Biochemist: The target is a bacterial toxin, with this sequence: MIVWDEKKNIKLKLERNISFETVSDIILNKQYLDILDNPSRADQNLFVIEVNKYIYAVPFIIDKESNIVLKTIFPSRKLNKKYGGKND

The starting binder is a nanobody, numbered sequentially along its chain: QVQLQESGGGLVQAGGSLRLSCATSTHKLRLYSMAWFRQAPGKEREFVAVLLWSTGNTDYANSVKNRFTISRDNAKNTVYLQMNSLKPEDTAVYYCAAELLGGLSSRPSDYDNWGQGTQVTVSS

Predicted structure:
Amino acid sequence: MIVWDEKKNIKLKLERNISFETVSDIILNKQYLDILDNPSRADQNLFVIEVNKYIYAVPFIIDKESNIVLKTIFPSRKLNKKYGGKND
Amino acid sequence: QVQLQESGGGLVQAGGSLRLSCATSTHKLRLYSMAWFRQAPGKEREFVAVLLWSTGNTDYANSVKNRFTISRDNAKNTVYLQMNSLKPEDTAVYYCAAELLGGLSSRPSDYDNWGQGTQVTVSS
């Protein structure tokens, strides 16, 4: 199961024009580019995804019920340099 | 991509026990479900047991319930299959398998990574 905080999702839609629904669809179809460790948060990993030719990081955890809990979505210039162009 | 290596197979008399090990090449096992499957000659690959690393939750095929136990060792990045009260019908090649972001699936097609297998032979 993929889950998220709906208040956070509303902020993402308004402020960044991106949603957990879009990210969830990409994850379920295994269309993410990579899964990275989060060096600052050992309990979190990052999905690397492409939306509209730009690369986003999506921090997540696995909860006690084995749900993938999405935390946020942020654009990343660093990851775009590393992963950008690989899908062309 | 995780590399999997099974060990611990061999010949054992009916009623005996064996413990299989599956060594893994990754520190990210909390993102994985780990499973054991087996295949006898001329048969399809059959589900044995699955463990979800993050929670420790498990599931078993009905044919092995109460005889086999899947377990993990976090320090060694290793999955085990303890097999007790072995029967001749348990004779097979046993495979370790892994699924990234997986559940407690019994379907071989859901697993992305497979070991080479280890032979278990149970004599009468």
């Amino acid at each position: 199961m993929i889950v998220w905080d709906e208040k956070k999702n509303i902020k993402l839609k308004l402020e960044r024009n991106i949603s957990f629904e879009t990210v969830s669809d990409i994850i379920l179809n295994k269309q993410y580019l990579d899964i990275l460790d989060n060096p600052s948060r050992a309990d979190q990993n990052l999905f690397v995804i492409e939306v509209n030719k730009y690369i986003y990081a999506v921090p997540f955890i696995i909860d006690k019920e084995s749900n993938i809990v999405l935390k946020t979505i942020f654009p990343s210039r660093k990851l775009n340099k590393k992963y950008g162009g690989k899908n062309d | 991509q995780v590399q999997l290596q099974e060990s611990g197979g061999g010949l054992v008399q009916a009623g005996g026990s064996l413990r299989l090990s599956c060594a893994t090449s990754t520190h990210k096992l909390r993102l994985y479900s780990m499973a054991w499957f087996r295949q006898a000659p001329g048969k399809e690959r059959e589900f044995v047991a699955v463990l979800l690393w993050s929670t420790g939750n498990t599931d078993y095929a009905n044919s092995v319930k109460n005889r086999f136990t899947i377990s993990r060792d976090n320090a060694k990045n290793t999955v085990y299959l303890q097999m007790n009260s072995l029967k001749p019908e348990d004779t097979a090649v046993y495979y370790c398998a892994a699924e990234l972001l997986g559940g407690l699936s019994s379907r071989p097609s859901d697993y992305d990574n497979w070991g080479q297998g280890t032979q278990v032979t149970v004599s009468s």

Structural biologist: Every structure and outcome here is a computed prediction, not a measurement.

Biochemist: Does Thr55Tyr/Leu100Asn, in CDR2 and CDR3, make the binder stickier to the toxin?

Structural biologist: No, it is predicted to be less sticky. Neither design has a reliable pose, so contacts cannot explain why. The starting design stays the reference.

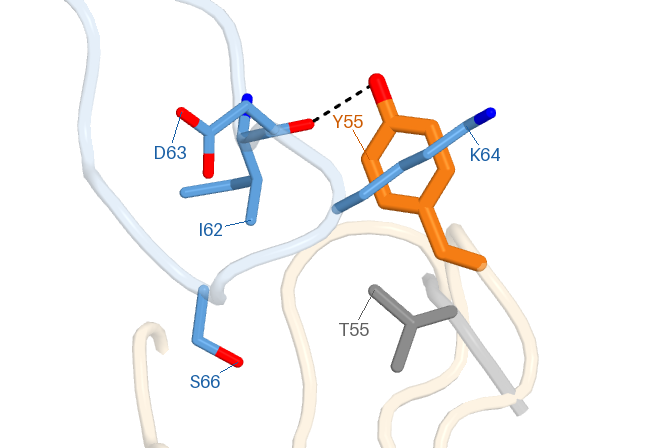
Thr55Tyr near toxin Ile62, Lys64 and Ser66, with the old side chain gray, the new one orange and toxin residues blue. Each close-up shows one of several predicted models, with close polar atoms joined by dashes; the text goes by what most predictions agree on, which may be fewer bonds.

Biochemist: Does Leu31Phe, in CDR1, raise, lower or preserve binding?

Structural biologist: It lowers predicted binding and is dropped. The placement remains uncertain with the aromatic ring, so I cannot point to a cause.

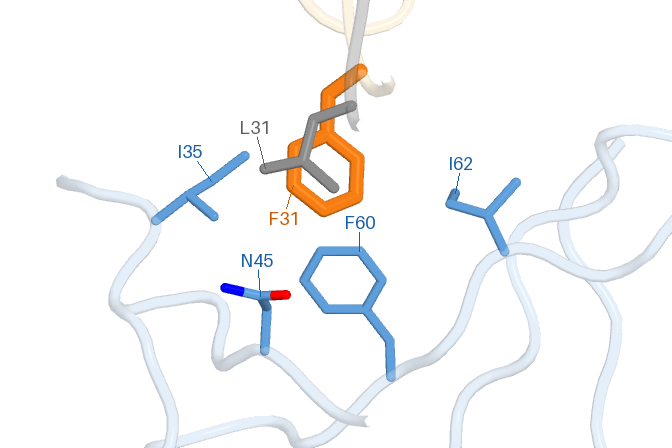
Leu31Phe with toxin Ile35, Phe60 and Ile62.

Biochemist: Is Lys28Leu/Leu31Tyr, both in CDR1, a gain, a loss or neutral?

Structural biologist: A predicted loss. It removes a charge and adds a ring, but again there is no trustworthy pose to interpret. The reference stands.

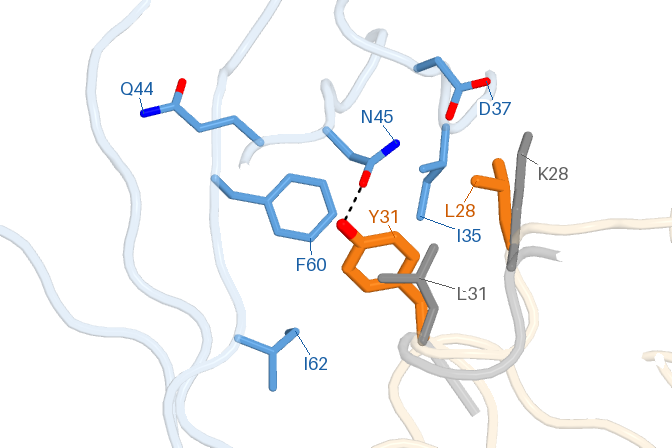
Lys28Leu/Leu31Tyr with toxin Ile35, Asp37, Phe60 and Ile62.

Biochemist: Does Trp53Tyr/Thr55Asn, in CDR2, make it stickier?

Structural biologist: Yes, stickier in the model, and a credible pose emerges. Binder Tyr53 lies against toxin Ile62 and Ser66 and hydrogen-bonds to the Ser66 backbone, while Asn55 grazes Ser66. Tyrosine may suit this partly greasy, partly polar spot, though the round cannot separate the mutations. This becomes the reference.

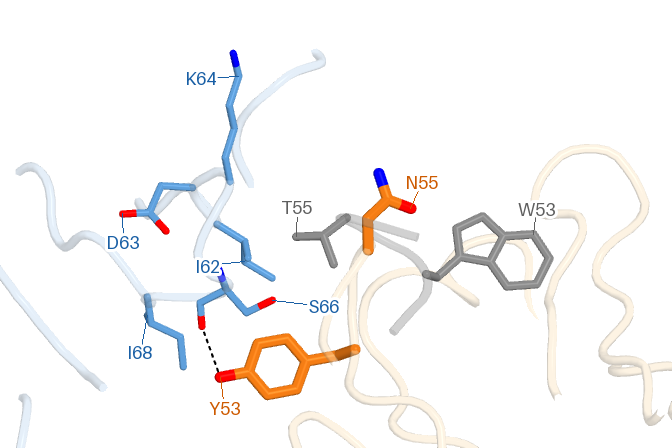
Trp53Tyr/Thr55Asn with toxin Ile62, Lys64 and Ser66.

Biochemist: What does Glu99Val, in CDR3, do to binding?

Structural biologist: It lowers it, by prediction. Binder Glu99 forms a salt bridge with toxin Lys30, and with valine the whole pose becomes uncertain. The bridge need not be the reason, since a branched, greasy residue might also disturb the loop. Glutamate stays.

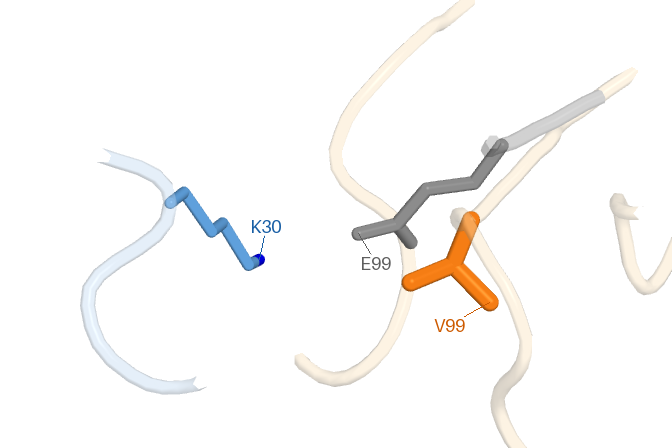
Glu99Val with toxin Lys30.

Biochemist: How would you label Arg30Asn, in CDR1?

Structural biologist: A computed loss. The binder's Arg30 hydrogen-bonds to toxin Asn45, whereas the variant has no dependable pose. Asparagine is polar too, but perhaps too short to reach. We keep arginine.

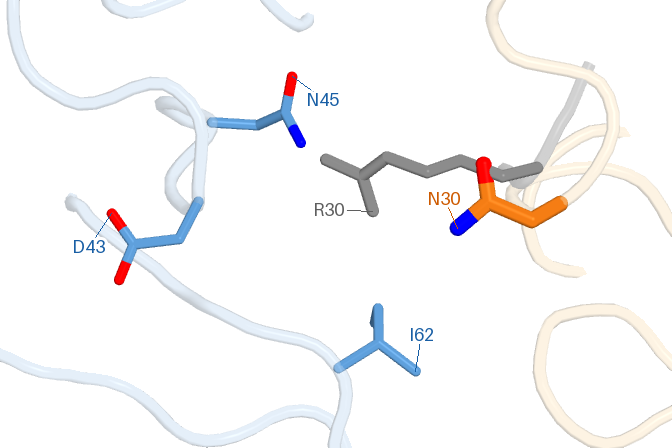
Arg30Asn with toxin Asp43, Asn45 and Ile62.

Biochemist: Is the binder stickier with Ser54Gly, in CDR2?

Structural biologist: Yes, far stickier in the prediction. Serine rests against toxin Ile62, while glycine only brushes Ile62 and Ser66, but its neighbors benefit. The backbones of binder Tyr53 and Asn55 now hydrogen-bond to Ser66, and Asn55 also bonds to the backbone of toxin Lys64. Losing the side chain probably lets the loop bend or settle closer. This is the new reference.

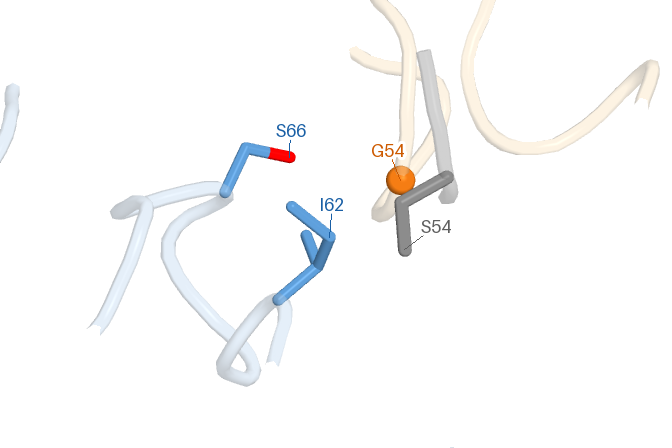
Ser54Gly with toxin Ile62 and Ser66.

Biochemist: Does Leu100Tyr, in CDR3, raise, lower or preserve binding?

Structural biologist: It lowers predicted binding sharply. Leucine sits against toxin Tyr32 and Ile35, and tyrosine keeps only Ile35. Binder Lys28 gains a hydrogen bond to the Ile35 backbone, but Asn55 loses its bond to toxin Lys64. The bulkier ring may shift the whole binder, and it is dropped.

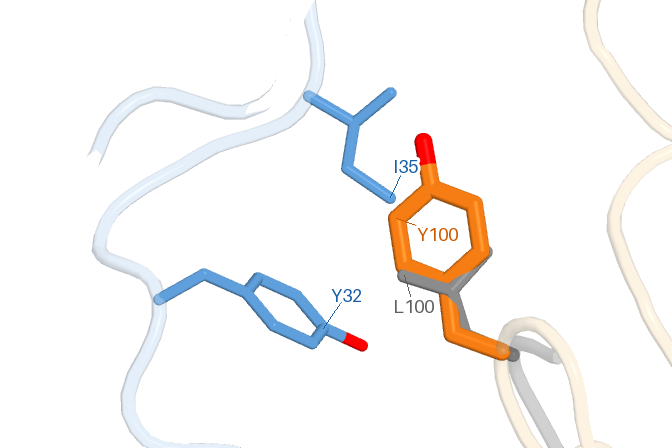
Leu100Tyr with toxin Tyr32 and Ile35.

Biochemist: Gain, loss or neutral for Leu101Phe, next door?

Structural biologist: A predicted gain. Leucine touches toxin Phe47 and Ile68; phenylalanine keeps those and adds Ile35 and Phe60. Binder Leu31 now meets Phe60 too. The larger ring seems to fill out this hydrophobic patch on the toxin's strands, and it joins the reference.

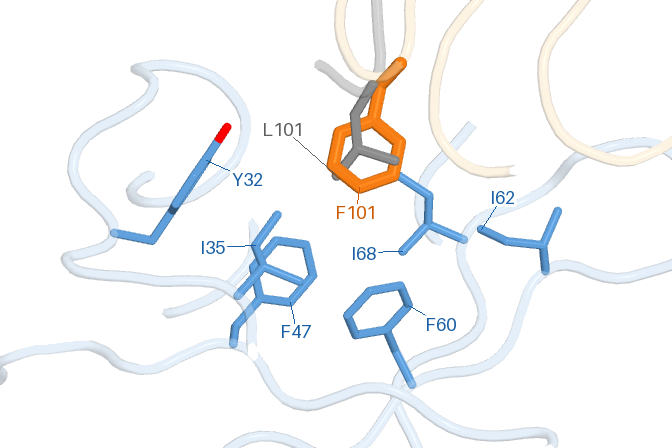
Leu101Phe with toxin Ile35, Phe47, Phe60 and Ile68.

Biochemist: Does Lys28Leu/Arg30Met, in CDR1, make it stickier?

Structural biologist: No, it is modelled as less sticky. Binder Lys28 lies along toxin Ile35 and Leu36 and forms a salt bridge with Asp37; leucine retains only Ile35. Methionine trades the binder's Arg30 hydrogen bond to toxin Asn45 for contact with Ile62. Greasy contacts apparently fail to replace the polar ones, though I cannot apportion the cost. Neither mutation is kept.

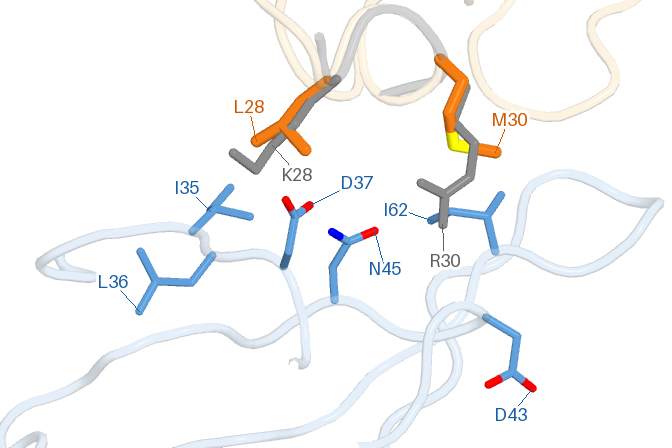
Lys28Leu/Arg30Met with toxin Ile35, Asp37, Asn45 and Ile62.

Biochemist: Which way does Leu52Ala, in CDR2, move binding?

Structural biologist: Far down, in the prediction. Leucine only skims toxin Ser66 and alanine makes no lasting contact, yet binder Asn55 loses its bond to the toxin's Lys64 backbone. I suspect leucine supports the shape of CDR2. It stays.

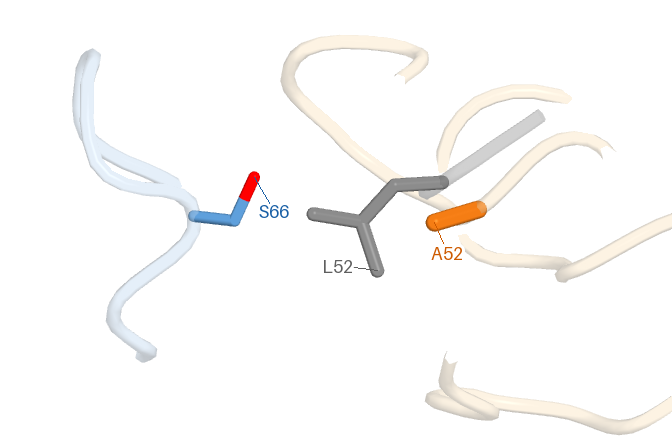
Leu52Ala with toxin Ser66.

Biochemist: What label goes on Leu100Pro/Phe101Leu, in CDR3?

Structural biologist: A predicted loss. Proline gives up toxin Ile35 and hardly reaches Tyr32, while leucine at 101 misses Phe60. Binder Lys28 also leaves toxin Leu36, and Leu31 leaves Phe60 and Ile62. The hydrophobic cluster seems to loosen, but leucine at 101 already fared worse than phenylalanine, so proline's share is unclear. The reference holds.

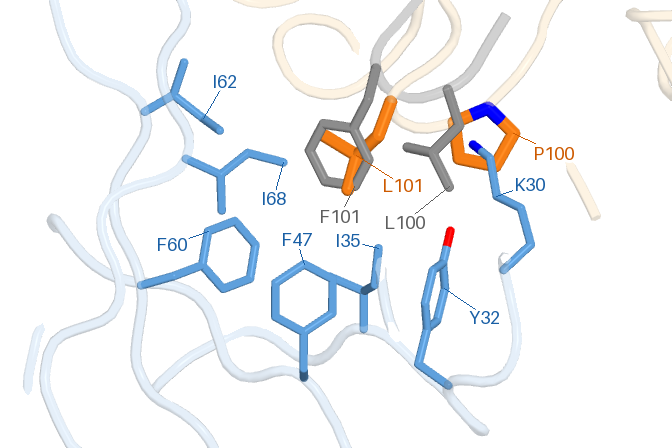
Leu100Pro/Phe101Leu with toxin Tyr32, Ile35, Phe47 and Phe60.

Biochemist: Does Tyr53Trp, restoring the original CDR2 residue, make it stickier?

Structural biologist: No, far less sticky, as computed. Tyrosine's packing on toxin Ile62 and Ser66 and its hydrogen bonds disappear, and tryptophan finds no stable contact. Binder Asn55 loses its bonds to Ser66 and Glu99 its bridge to toxin Lys30, although Phe101 picks up Ile62. Tryptophan is larger and lacks the hydroxyl, and either could matter. This isolates tyrosine's value in the current loop, and we keep it.

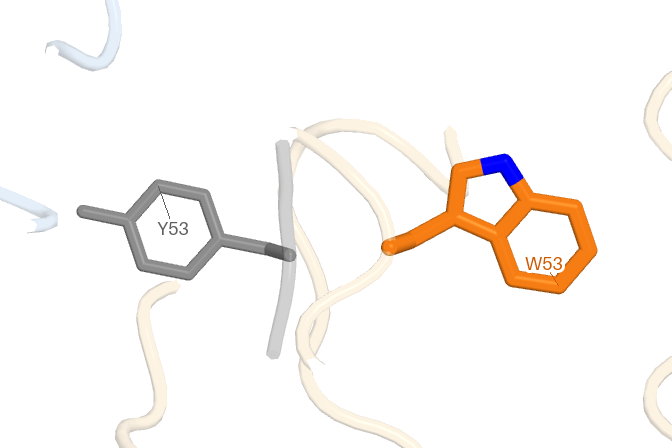
Tyr53Trp, with the old binder laid onto the new pose and no toxin residue close enough to be drawn.

Biochemist: Does Glu99Arg, in CDR3, raise, lower or preserve binding?

Structural biologist: It roughly preserves predicted binding. The salt bridge to toxin Lys30 goes, and arginine forms no persistent contact. So the bridge looks dispensable, and valine's earlier loss may reflect its shape or greasiness, though that was in an earlier reference. Glutamate remains.

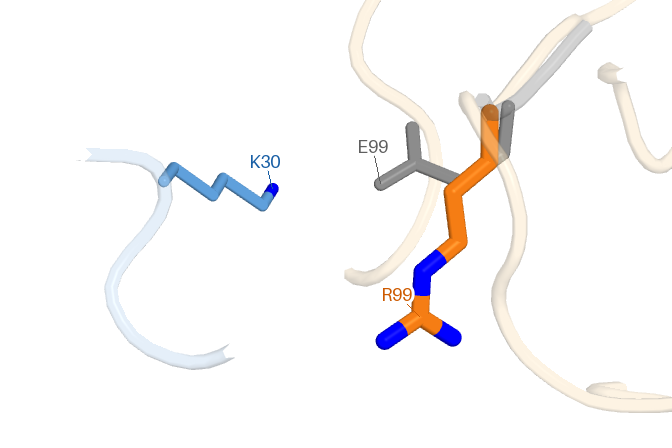
Glu99Arg with toxin Lys30.

Biochemist: Is Gly54Ala, in CDR2, a gain, a loss or neutral?

Structural biologist: A large predicted loss. Glycine lightly touches toxin Ile62 and Ser66; alanine presses on Ile62, as serine did, and binder Leu31 loses toxin Phe60 and Ile62. Even a methyl group may prop the binder away or restrict the turn. Glycine stays.

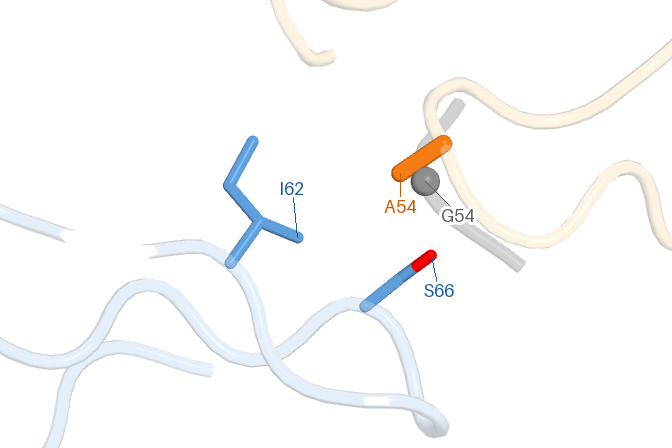
Gly54Ala with toxin Ile62 and Ser66.

Biochemist: Does Leu52Tyr, in CDR2, make it stickier?

Structural biologist: No, it is expected to be less sticky. Tyrosine makes fuller contact with toxin Ser66 than leucine does, so the contacts do not explain the drop. With alanine also worse, leucine may be the size the loop needs. The reference is unchanged.

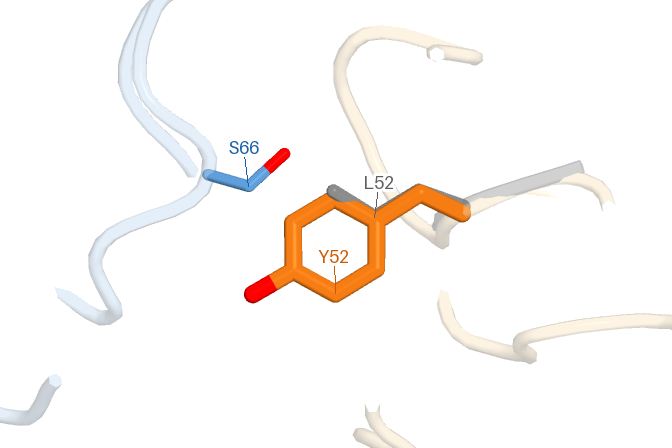
Leu52Tyr with toxin Ser66.

Biochemist: Which design comes out best overall?

Structural biologist: The one carrying Trp53Tyr/Ser54Gly/Thr55Asn/Leu101Phe. Its predicted binding is far better than the starting design's, with moderate confidence in the interface. Its sequence is: QVQLQESGGGLVQAGGSLRLSCATSTHKLRLYSMAWFRQAPGKEREFVAVLLYGNGNTDYANSVKNRFTISRDNAKNTVYLQMNSLKPEDTAVYYCAAELFGGLSSRPSDYDNWGQGTQVTVSS

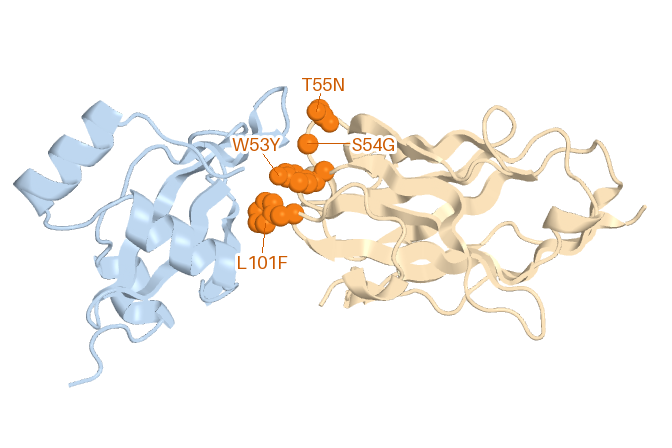
The whole final complex, with the toxin pale blue, the binder pale orange and side chains that differ from the start as orange spheres.

Biochemist: What does this toxin want from a binder?

Structural biologist: The predictions favor a well-fitted hydrophobic center with polar edges. Binder Phe101 covers toxin Ile35, Phe47, Phe60 and Ile68, flanked by Leu100 on Tyr32 and Ile35, and Leu31 on Phe60 and Ile62. In CDR2 they favor Tyr53 and Asn55 hydrogen-bonding around toxin Lys64 and Ser66, with glycine between them and leucine at 52, although Asn55 is never tested alone.

In CDR1 they favor long, basic side chains, with Lys28 reaching toxin Asp37 and Arg30 reaching Asn45. Binder His27 also hydrogen-bonds to Asp37 and Asp112 pairs with toxin Lys30, but neither is varied. Position 99 tolerates either charge.

They argue against serine or alanine at 54, tryptophan at 53, alanine or tyrosine at 52, valine at 99, and swapping the basic CDR1 pair for greasy residues. An added ring helps at 101, where there seems to be a patch to fill, but is disfavored at 31 and 100.